Mutating a minibinder against a Rotaria sulfotransferase domain-containing protein

Target sequence: MIEGIPVSAHCNAETFRSALKYKGQPDDIFLVVYPKSGTTWMQVILYTLMNDGKAFDNSMAEYFARTPFLELIGERGMKNMHRPCVIKTHLPFNRVPYNENAKYICVVRNPKDVCVSFYYFLLKINGIQPNQMLFDTFFEAFINGNVPVGDYFEHLHSIWQHKNDTNVFLTSFEEMKRDLPEVIRRVAQFMNIELSDNLVELQLTSMFDAIL

Starting binder sequence: QSSMVLKNDVDFYAYLLSLLEDYFEYKKKKSSDSDDDDDDNDEAYKKAKRMYKKYSKLLKEAKKKQ

Folding the sequences together gives this model.
Amino acid sequence: MIEGIPVSAHCNAETFRSALKYKGQPDDIFLVVYPKSGTTWMQVILYTLMNDGKAFDNSMAEYFARTPFLELIGERGMKNMHRPCVIKTHLPFNRVPYNENAKYICVVRNPKDVCVSFYYFLLKINGIQPNQMLFDTFFEAFINGNVPVGDYFEHLHSIWQHKNDTNVFLTSFEEMKRDLPEVIRRVAQFMNIELSDNLVELQLTSMFDAIL
Amino acid sequence: QSSMVLKNDVDFYAYLLSLLEDYFEYKKKKSSDSDDDDDDNDEAYKKAKRMYKKYSKLLKEAKKKQ
């Protein structure tokens, strides 16, 4: 627990506290997401839109340089970032560095699918087998908010309370699955980026490569 | 197979409540398989009850605004 937020064992506490001190800048673009809600998918969409349809160069360095993770790099890391960039955060919206002139892009996902996806993700990154942490044990922890990042229902509700803000864009994993070109058009409009049919096609191609 | 509803407050809170009702049904089945009298010490269950109360109130408020 750091400042009332459950964190992973791999979290650097000093960096996390520093991230909470970062003051949002007017030209900042935040991606506010709970783990397993569609983070990478939206990151690829936003990167492609901001770079005139150019895909990631397949390097992890380019990925991290263009999609800084606020809690991982802290306030000091943010001072050295080259803009434009998309700032990833798992903070609930009421804890995000807020600026009325910054943009906030939020992706939500139904809590049942988040719970399942997060369970398997935590098994994978910790090298744990299902017989070492049963799904029902994790499910109880998830409901109780005793998981990294904390309570998804509160996180989701914190985003919902801002859904009508003029500087907030809200979509869901389910909407992206159902009609991705429509979501791309809406987020491009939100960002004041001109969208051509060629750019939409490049977006779909880039996401296919990044997901694979 | 309900998907998340992003239309309006009424649908959003109704959806969250439906998820909590599914959880209570799951707990009911698990409790009937055990004679454990410590259900009152179940932190997740207590939290789910608080959430249900909170979102029920918000749903009522959202319906009044329609």
């Amino acid at each position: 627990m750091i400042e009332g937020i459950p964190v992973s064992a791999h979290c650097n506490a000093e960096t996390f506290r520093s991230a909470l001190k970062y003051k949002g800048q007017p030209d900042d673009i935040f991606l506010v997401v709970y783990p397993k809600s569609g983070t990478t998918w939206m990151q690829v969409i936003l990167y492609t839109l901001m770079n005139d349809g150019k895909a990631f160069d397949n390097s992890m360095a380019e990925y991290f340089a263009r999609t800084p993770f606020l809690e991982l790099i802290g306030e000091r890391g943010m001072k050295n970032m080259h803009r434009p960039c998309v700032i990833k955060t798992h903070l609930p919206f009421n804890r995000v560095p807020y600026n009325e002139n910054a943009k906030y892009i939020c992706v939500v996902r139904n809590p049942k699918d988040v719970c399942v996806s997060f369970y398997y993700f935590l098994l994978k990154i910790n090298g744990i087998q299902p017989n070492q942490m049963l799904f029902d044990t994790f499910f109880e922890a998830f409901i109780n908010g005793n998981v990294p990042v904390g309570d998804y229902f509160e996180h989701l509700h914190s985003i919902w309370q801002h859904k009508n803000d003029t500087n907030v864009f809200l979509t869901s994993f389910e909407e992206m699955k159902r009609d991705l070109p429509e979501v791309i058009r809406r987020v491009a409009q939100f960002m004041n980026i001109e969208l051509s049919d060629n750019l939409v096609e490049l977006q779909l191609t880039s996401m296919f490569d990044a997901i694979l | 197979q309900s998907s998340m509803v992003l239309k309006n407050d009424v649908d959003f809170y109704a959806y969250l409540l439906s998820l909590l009702e599914d959880y209570f049904e799951y707990k009911k089945k698990k409790s009937s398989d055990s004679d454990d009298d410590d259900d009152d010490n179940d932190e997740a269950y207590k939290k789910a009850k608080r959430m249900y109360k909170k979102y029920s109130k918000l749903l009522k408020e959202a319906k009044k605004k329609q």

All structures and binding outcomes here are predictions from modelled complexes, not measurements.

Step 1. The binder received Asn8Gly, Asp9Ile and Met51His. Asn8, in its N-terminal loop, only grazed target Trp160. Asp9, on helix 1, hydrogen-bonded to that tryptophan and formed a salt bridge with target Lys163, while Met51, on helix 2, lay against target Phe153. Following these mutations, the complex showed severely impaired predicted binding. No reliable pose emerged. Isoleucine can make neither of the aspartate's polar bonds, a plausible cause, though not separable from the other changes.

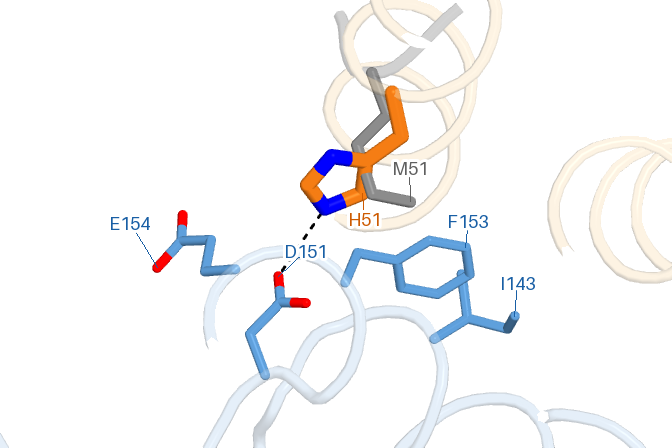
Met51His beside target Ile143, Asp151, Phe153 and Glu154, with the old side chain gray, the new one orange and target residues blue. The close-ups each come from a single predicted structure, whose polar contacts are dashed; the description keeps to bonds found in a majority of the models.

Step 2. Asp9Phe and Met51Phe revisited two of those positions, joined by Tyr13Asp on helix 1, where the tyrosine packed against and hydrogen-bonded to target His157. The predicted effect was much weaker binding. Again the binder could not be placed with confidence. Giving up both the Asp9 bonds and the Tyr13 ring probably left little to hold this end of the helix.

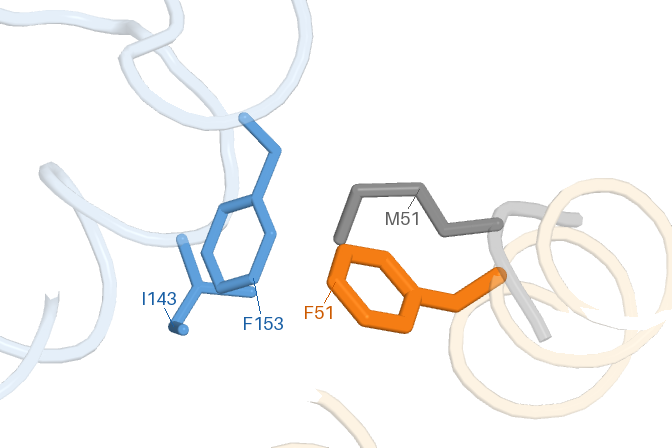
Met51Phe near target Ile143 and Phe153, with the variant laid onto the earlier design's pose.

Step 3. Leu6Lys, Asp9Val and Tyr13Trp changed the same two helix positions and a loop leucine that rested on target Val108, Trp160 and strand residues Leu170 to Ser172. The computed verdict was a heavy loss. With no trustworthy pose the cause was uncertain, but this was another nonpolar replacement for Asp9. The starting design remained the current lead.

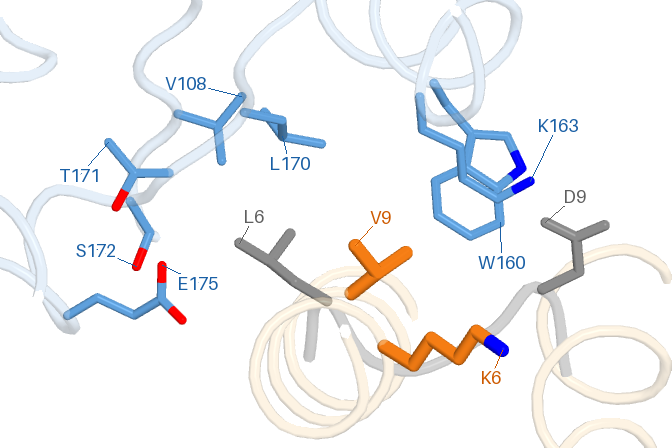
Leu6Lys and Asp9Val among target Val108, Trp160, Lys163 and Leu170 to Ser172.

Step 4. Leu6Val shortened that loop residue, and Leu19Val shortened a helix 1 residue lying on target Pro111 and Lys112. With both introduced, predicted affinity held roughly steady. Val6 touched only target Trp160 and Glu175, whereas Val19 kept its partners and, along with binder Leu20, reached target Phe153. Gains along the helix may have offset losses in the loop. The pair was not kept.

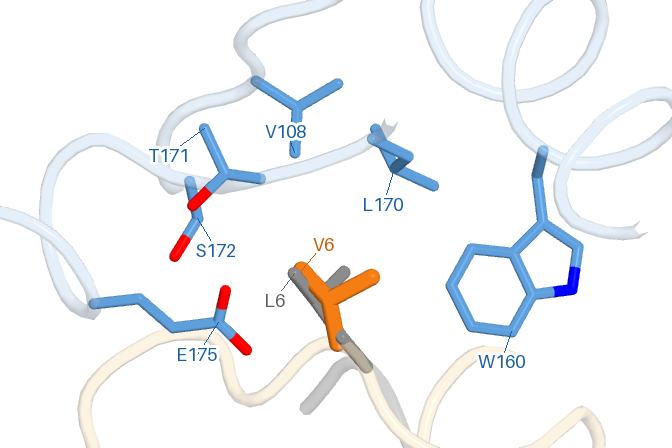
Leu6Val with target Val108, Trp160, Leu170 to Ser172 and Glu175.

Step 5. Met4Ile altered a loop residue spread across target Val108, Arg109, Asn110, Leu156 and Glu174. Lys47His, on helix 2, replaced a lysine that touched target Asn144 and formed a salt bridge with Asp151. In this binder, the pair boosted predicted binding. Ile4 kept target Val108, Arg109 and Leu156, and His47 stayed on Asn144 while hydrogen-bonding to Asp151. Binder Ser3, Phe12 and Leu20 picked up target Glu174, His157 and Phe153, respectively. Less flexible side chains may have seated the binder better, though neither mutation was tested alone. This became the current lead.

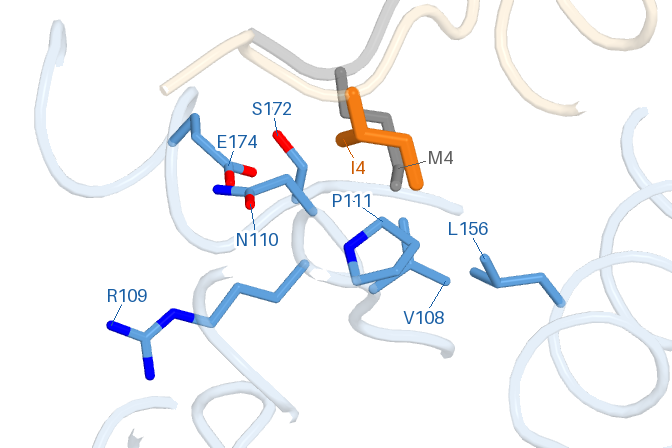
Met4Ile against target Val108, Arg109, Asn110, Leu156 and Glu174.

Step 6. Asp9Val was paired with Phe12Val, replacing a helix 1 ring that sat on target Leu156, His157 and Trp160. For binding, the variant was predicted to be badly impaired. It found no dependable pose, like every variant lacking Asp9. Both mutated residues had engaged target Trp160, so that patch probably lost polar and nonpolar support together.

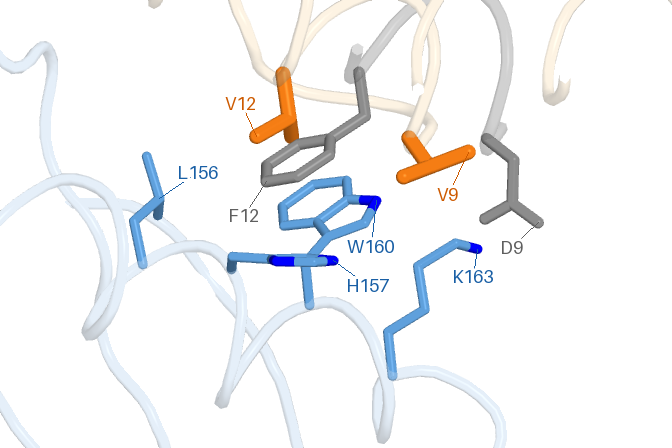
Phe12Val and Asp9Val facing target Leu156, His157, Trp160 and Lys163.

Step 7. Asn8Arg and Ala48Val changed residues that merely brushed target Trp160 and Ile143, respectively. Tyr23Leu removed a helix 1 ring that packed on target Phe139, Glu140 and Ile143 and hydrogen-bonded to Glu140. Following these mutations, modelled binding was greatly impaired. Arg8 and Val48 stayed marginal. Leu23 kept the hydrophobic partners and added target Phe153, but lost Glu140, while binder Leu6 left target Val108 and Trp160. The site may need tyrosine's hydroxyl as well as its bulk.

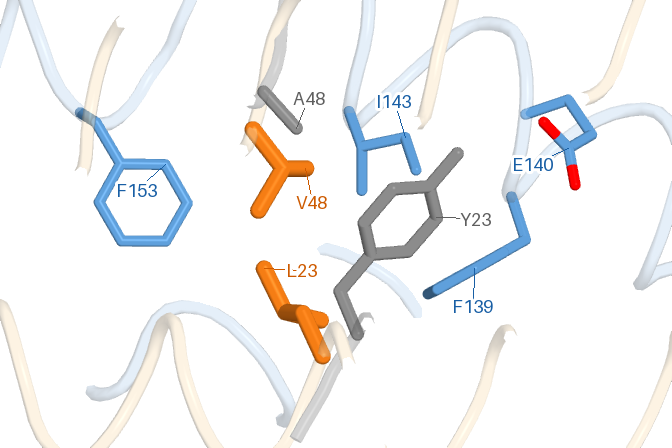
Tyr23Leu and Ala48Val near target Phe139, Glu140, Ile143 and Phe153.

Step 8. Phe12Leu changed the ring on target Leu156, His157 and Trp160. Tyr55Asp changed a helix 2 residue that packed on target Phe153 and His157 and hydrogen-bonded to Glu154 and the Phe153 backbone. The expected effect was far weaker binding. Leu12 lost target His157, Asp55 made only a hydrogen bond to that histidine, and the binder's loop shed contacts. Binder Leu16 gained packing nearby, apparently too little to replace two aromatic rings.

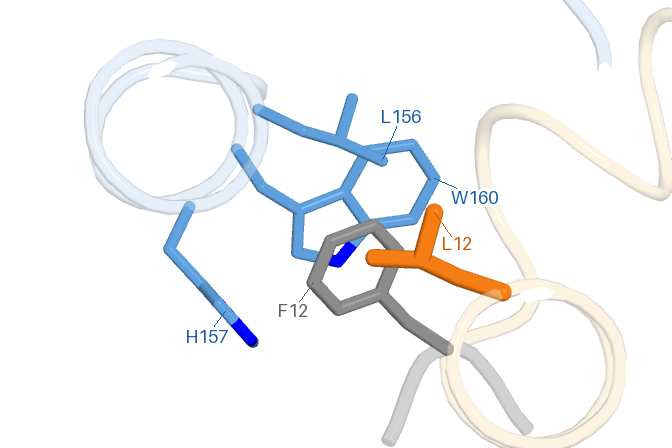
Phe12Leu against target Leu156, His157 and Trp160.

Step 9. Tyr13His replaced the tyrosine packed on and bonded to target His157, and Ala48Val again enlarged the residue skimming target Ile143. The predicted verdict was a loss. His13 kept the hydrogen bond without the packing, while Val48 now met Ile143 properly. The hydrogen bond alone may not suffice at position 13, although the valine could also have been responsible.

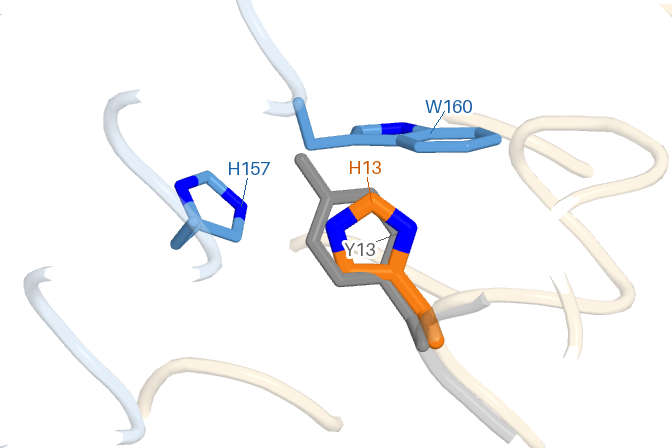
Tyr13His beside target His157 and Trp160.

Step 10. Ser2Tyr, Ile4Lys and Leu19Tyr came together. Ser2 had hardly touched target Asn110, Ile4 lay on target Val108, Arg109 and Leu156, and Leu19 on target Pro111, Lys112 and Phe153. With these introduced, predicted affinity fell sharply. Tyr2 spread over target Arg109 to Pro111 and Glu174, and Tyr19 additionally reached target Phe139 and Ile143, but Lys4 made no lasting contact. A positive charge probably suited the greasy patch beside target Arg109 poorly, and the added aromatic contacts did not rescue the variant.

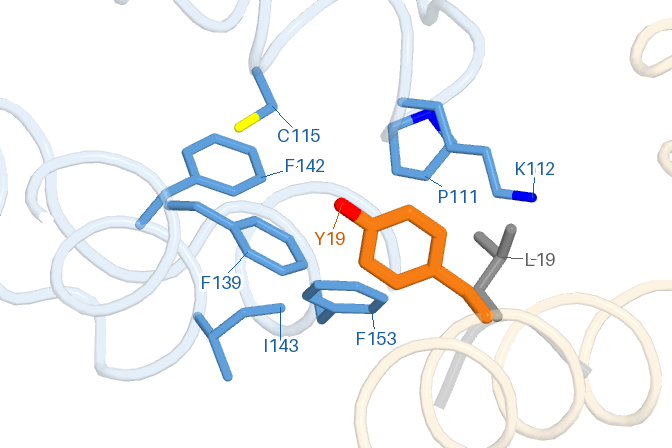
Leu19Tyr among target Pro111, Lys112, Phe139, Ile143 and Phe153.

Step 11. Ile4Pro changed the same loop residue, Glu21Asp a helix 1 position with no stable target contact, and His47Lys the histidine on target Asn144 and Asp151. In this binder, the combination greatly reduced predicted binding. Lys47 recovered its salt bridge and Asp21 remained uninvolved, but Pro4 disengaged and binder Leu6 lost target Val108 and Leu170. Proline may have bent the loop away, and aspartate is also a poorer helix former than glutamate.

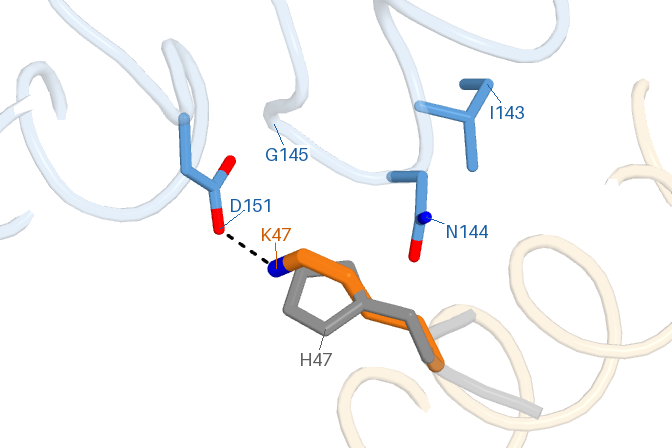
His47Lys near target Ile143, Asn144 and Asp151.

Step 12. Leu6Pro replaced the leucine on target Val108, Trp160 and Leu170, and Leu19His the one on target Pro111, Lys112 and Phe153. Predicted binding was essentially unchanged. Pro6 held only Trp160, and binder Ile4 lost its contacts, so loop detachment alone seems not to explain the earlier losses. His19 kept its packing and added a hydrogen bond to Lys112, perhaps compensating. The current lead stood.

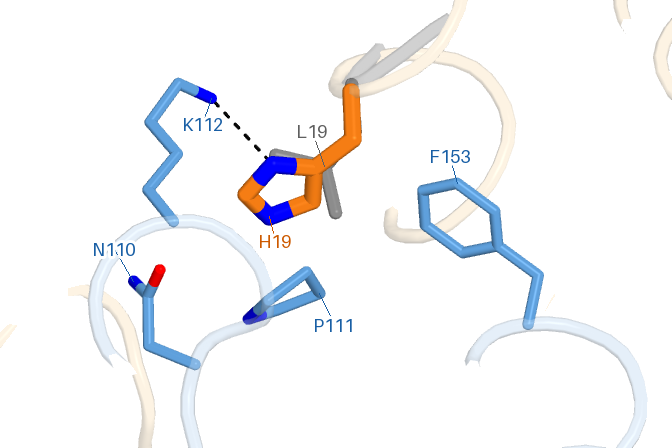
Leu19His with target Asn110, Pro111, Lys112 and Phe153.

Step 13. Gln1Phe changed the binder's first residue, which barely reached target Asn110 and Asp113, and Leu20Tyr a helix 1 residue on target Phe153. Following these mutations, the complex showed impaired predicted binding. Phe1 covered target Val108 to Pro111 and Leu156, with a backbone hydrogen bond to Glu174, while Tyr20 stayed on Phe153. Binder Ser3 and Ile4 lost contacts, suggesting that Phe1 largely took over surface already in use.

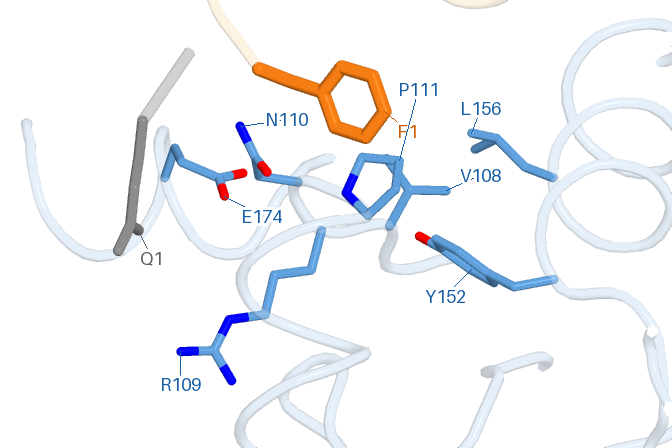
Gln1Phe near target Val108 to Pro111, Leu156 and Glu174, with the old binder laid onto the new pose.

Step 14. Phe12Trp enlarged the ring on target Leu156, His157 and Trp160, and Lys30Leu changed a helix 1 residue at the fringe of target Asp136 and Glu140. The predicted effect was much weaker binding. Trp12 lost target His157, binder Tyr13 lost its hydrogen bond to that residue, and Leu30 touched nothing consistently. The indole may have been too large to fit without disturbing its neighbour.

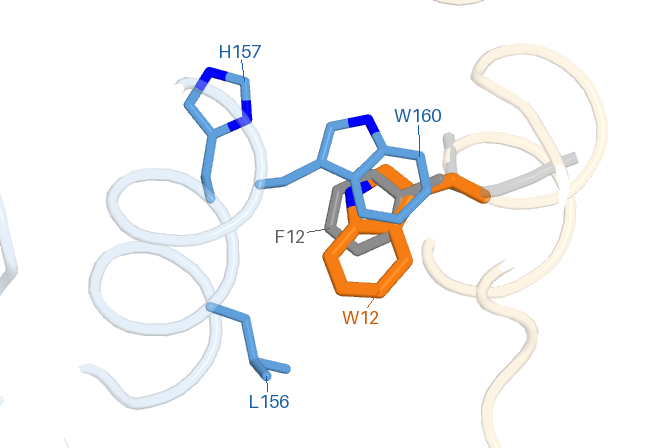
Phe12Trp against target Leu156, His157 and Trp160.

Step 15. Ser3Asp, Leu6Ser and Met51Leu were combined. Ser3 had rested on target Glu174, Leu6 on target Val108, Trp160 and Leu170, and Met51 on target Phe153. The computed verdict was a gain. Asp3 formed a salt bridge with target Arg178 and a hydrogen bond to Ser172, despite lying near the like-charged Glu174. Ser6 let go, but binder Ile4 reached target Trp160 and Val5 settled on target Leu170 and Thr171. Leu51 kept Phe153 and added target Glu154. The loop seemed to have found a better arrangement, though the credit cannot be divided. This became the current lead.

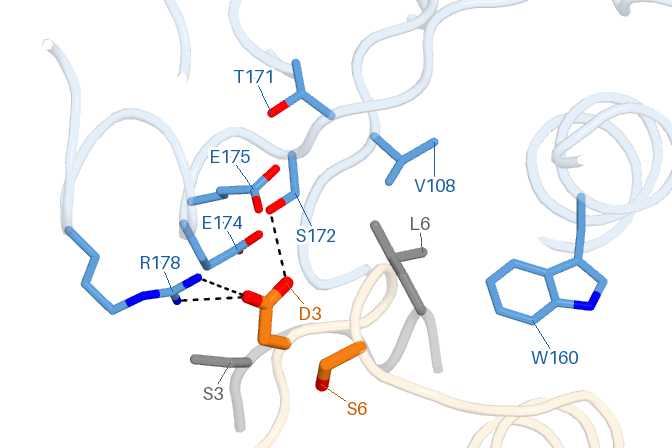
Ser3Asp and Leu6Ser with target Val108, Trp160, Ser172, Glu174 and Arg178.

Step 16. Phe12Leu, again at the target's Leu156, His157 and Trp160 patch, came with Tyr26His and Ala44Thr. Tyr26, on helix 1, hydrogen-bonded to target Asp136 and packed on Phe139, while Ala44, on helix 2, touched target Glu140 and Asn144. With these introduced, predicted affinity fell. Leu12 retained only Trp160, His26 made no persistent contact, Thr44 scarcely reached its partners, and binder Asp22 lost its salt bridge to target Lys112. The smaller residues at 12 and 26 probably could not span their sites.

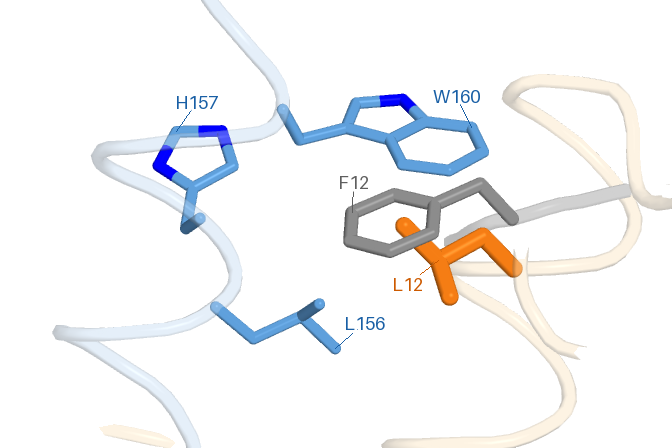
Phe12Leu beside target Leu156, His157 and Trp160.

The best design was that of step 15, carrying Ser3Asp, Met4Ile, Leu6Ser, Lys47His and Met51Leu. It was predicted to bind better than the start, with a confidently modelled interface.

Final binder sequence: QSDIVSKNDVDFYAYLLSLLEDYFEYKKKKSSDSDDDDDDNDEAYKHAKRLYKKYSKLLKEAKKKQ

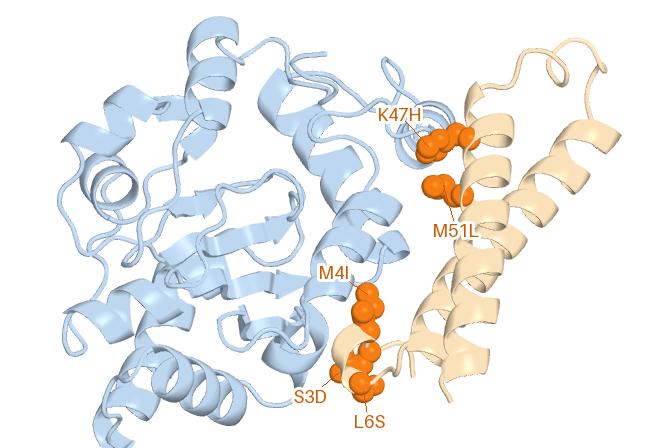
The final complex, with the target pale blue, the binder pale orange and side chains differing from the start as orange spheres.

For this target, the predictions favor an aromatic-rich helical face supported by polar bonds, although mutations always came in groups and single-position preferences are inferred. The most consistent signals were for binder Asp9, bonded to target Trp160 and Lys163, and Phe12, on target Leu156, His157 and Trp160. Every variant that replaced either fared worse. Binder tyrosines 13, 23, 26 and 55 appear suited to combining packing with hydrogen bonds, to target His157, Glu140, Asp136 and Glu154, respectively. Leucines at binder positions 16, 20 and 51 cover target Phe153, and His47 provides a polar partner for target Asp151.

In the binder's loop, the models favor a branched hydrophobic residue at position 4 and an acid at 3 within reach of target Arg178. Position 6 tolerated valine, proline or serine, and helix position 19 valine or histidine. The predictions argue against nonpolar residues at 9, resizing Phe12, shrinking the interface tyrosines, lysine or proline at 4, and adding aromatic bulk to the N-terminus merely to make more contacts.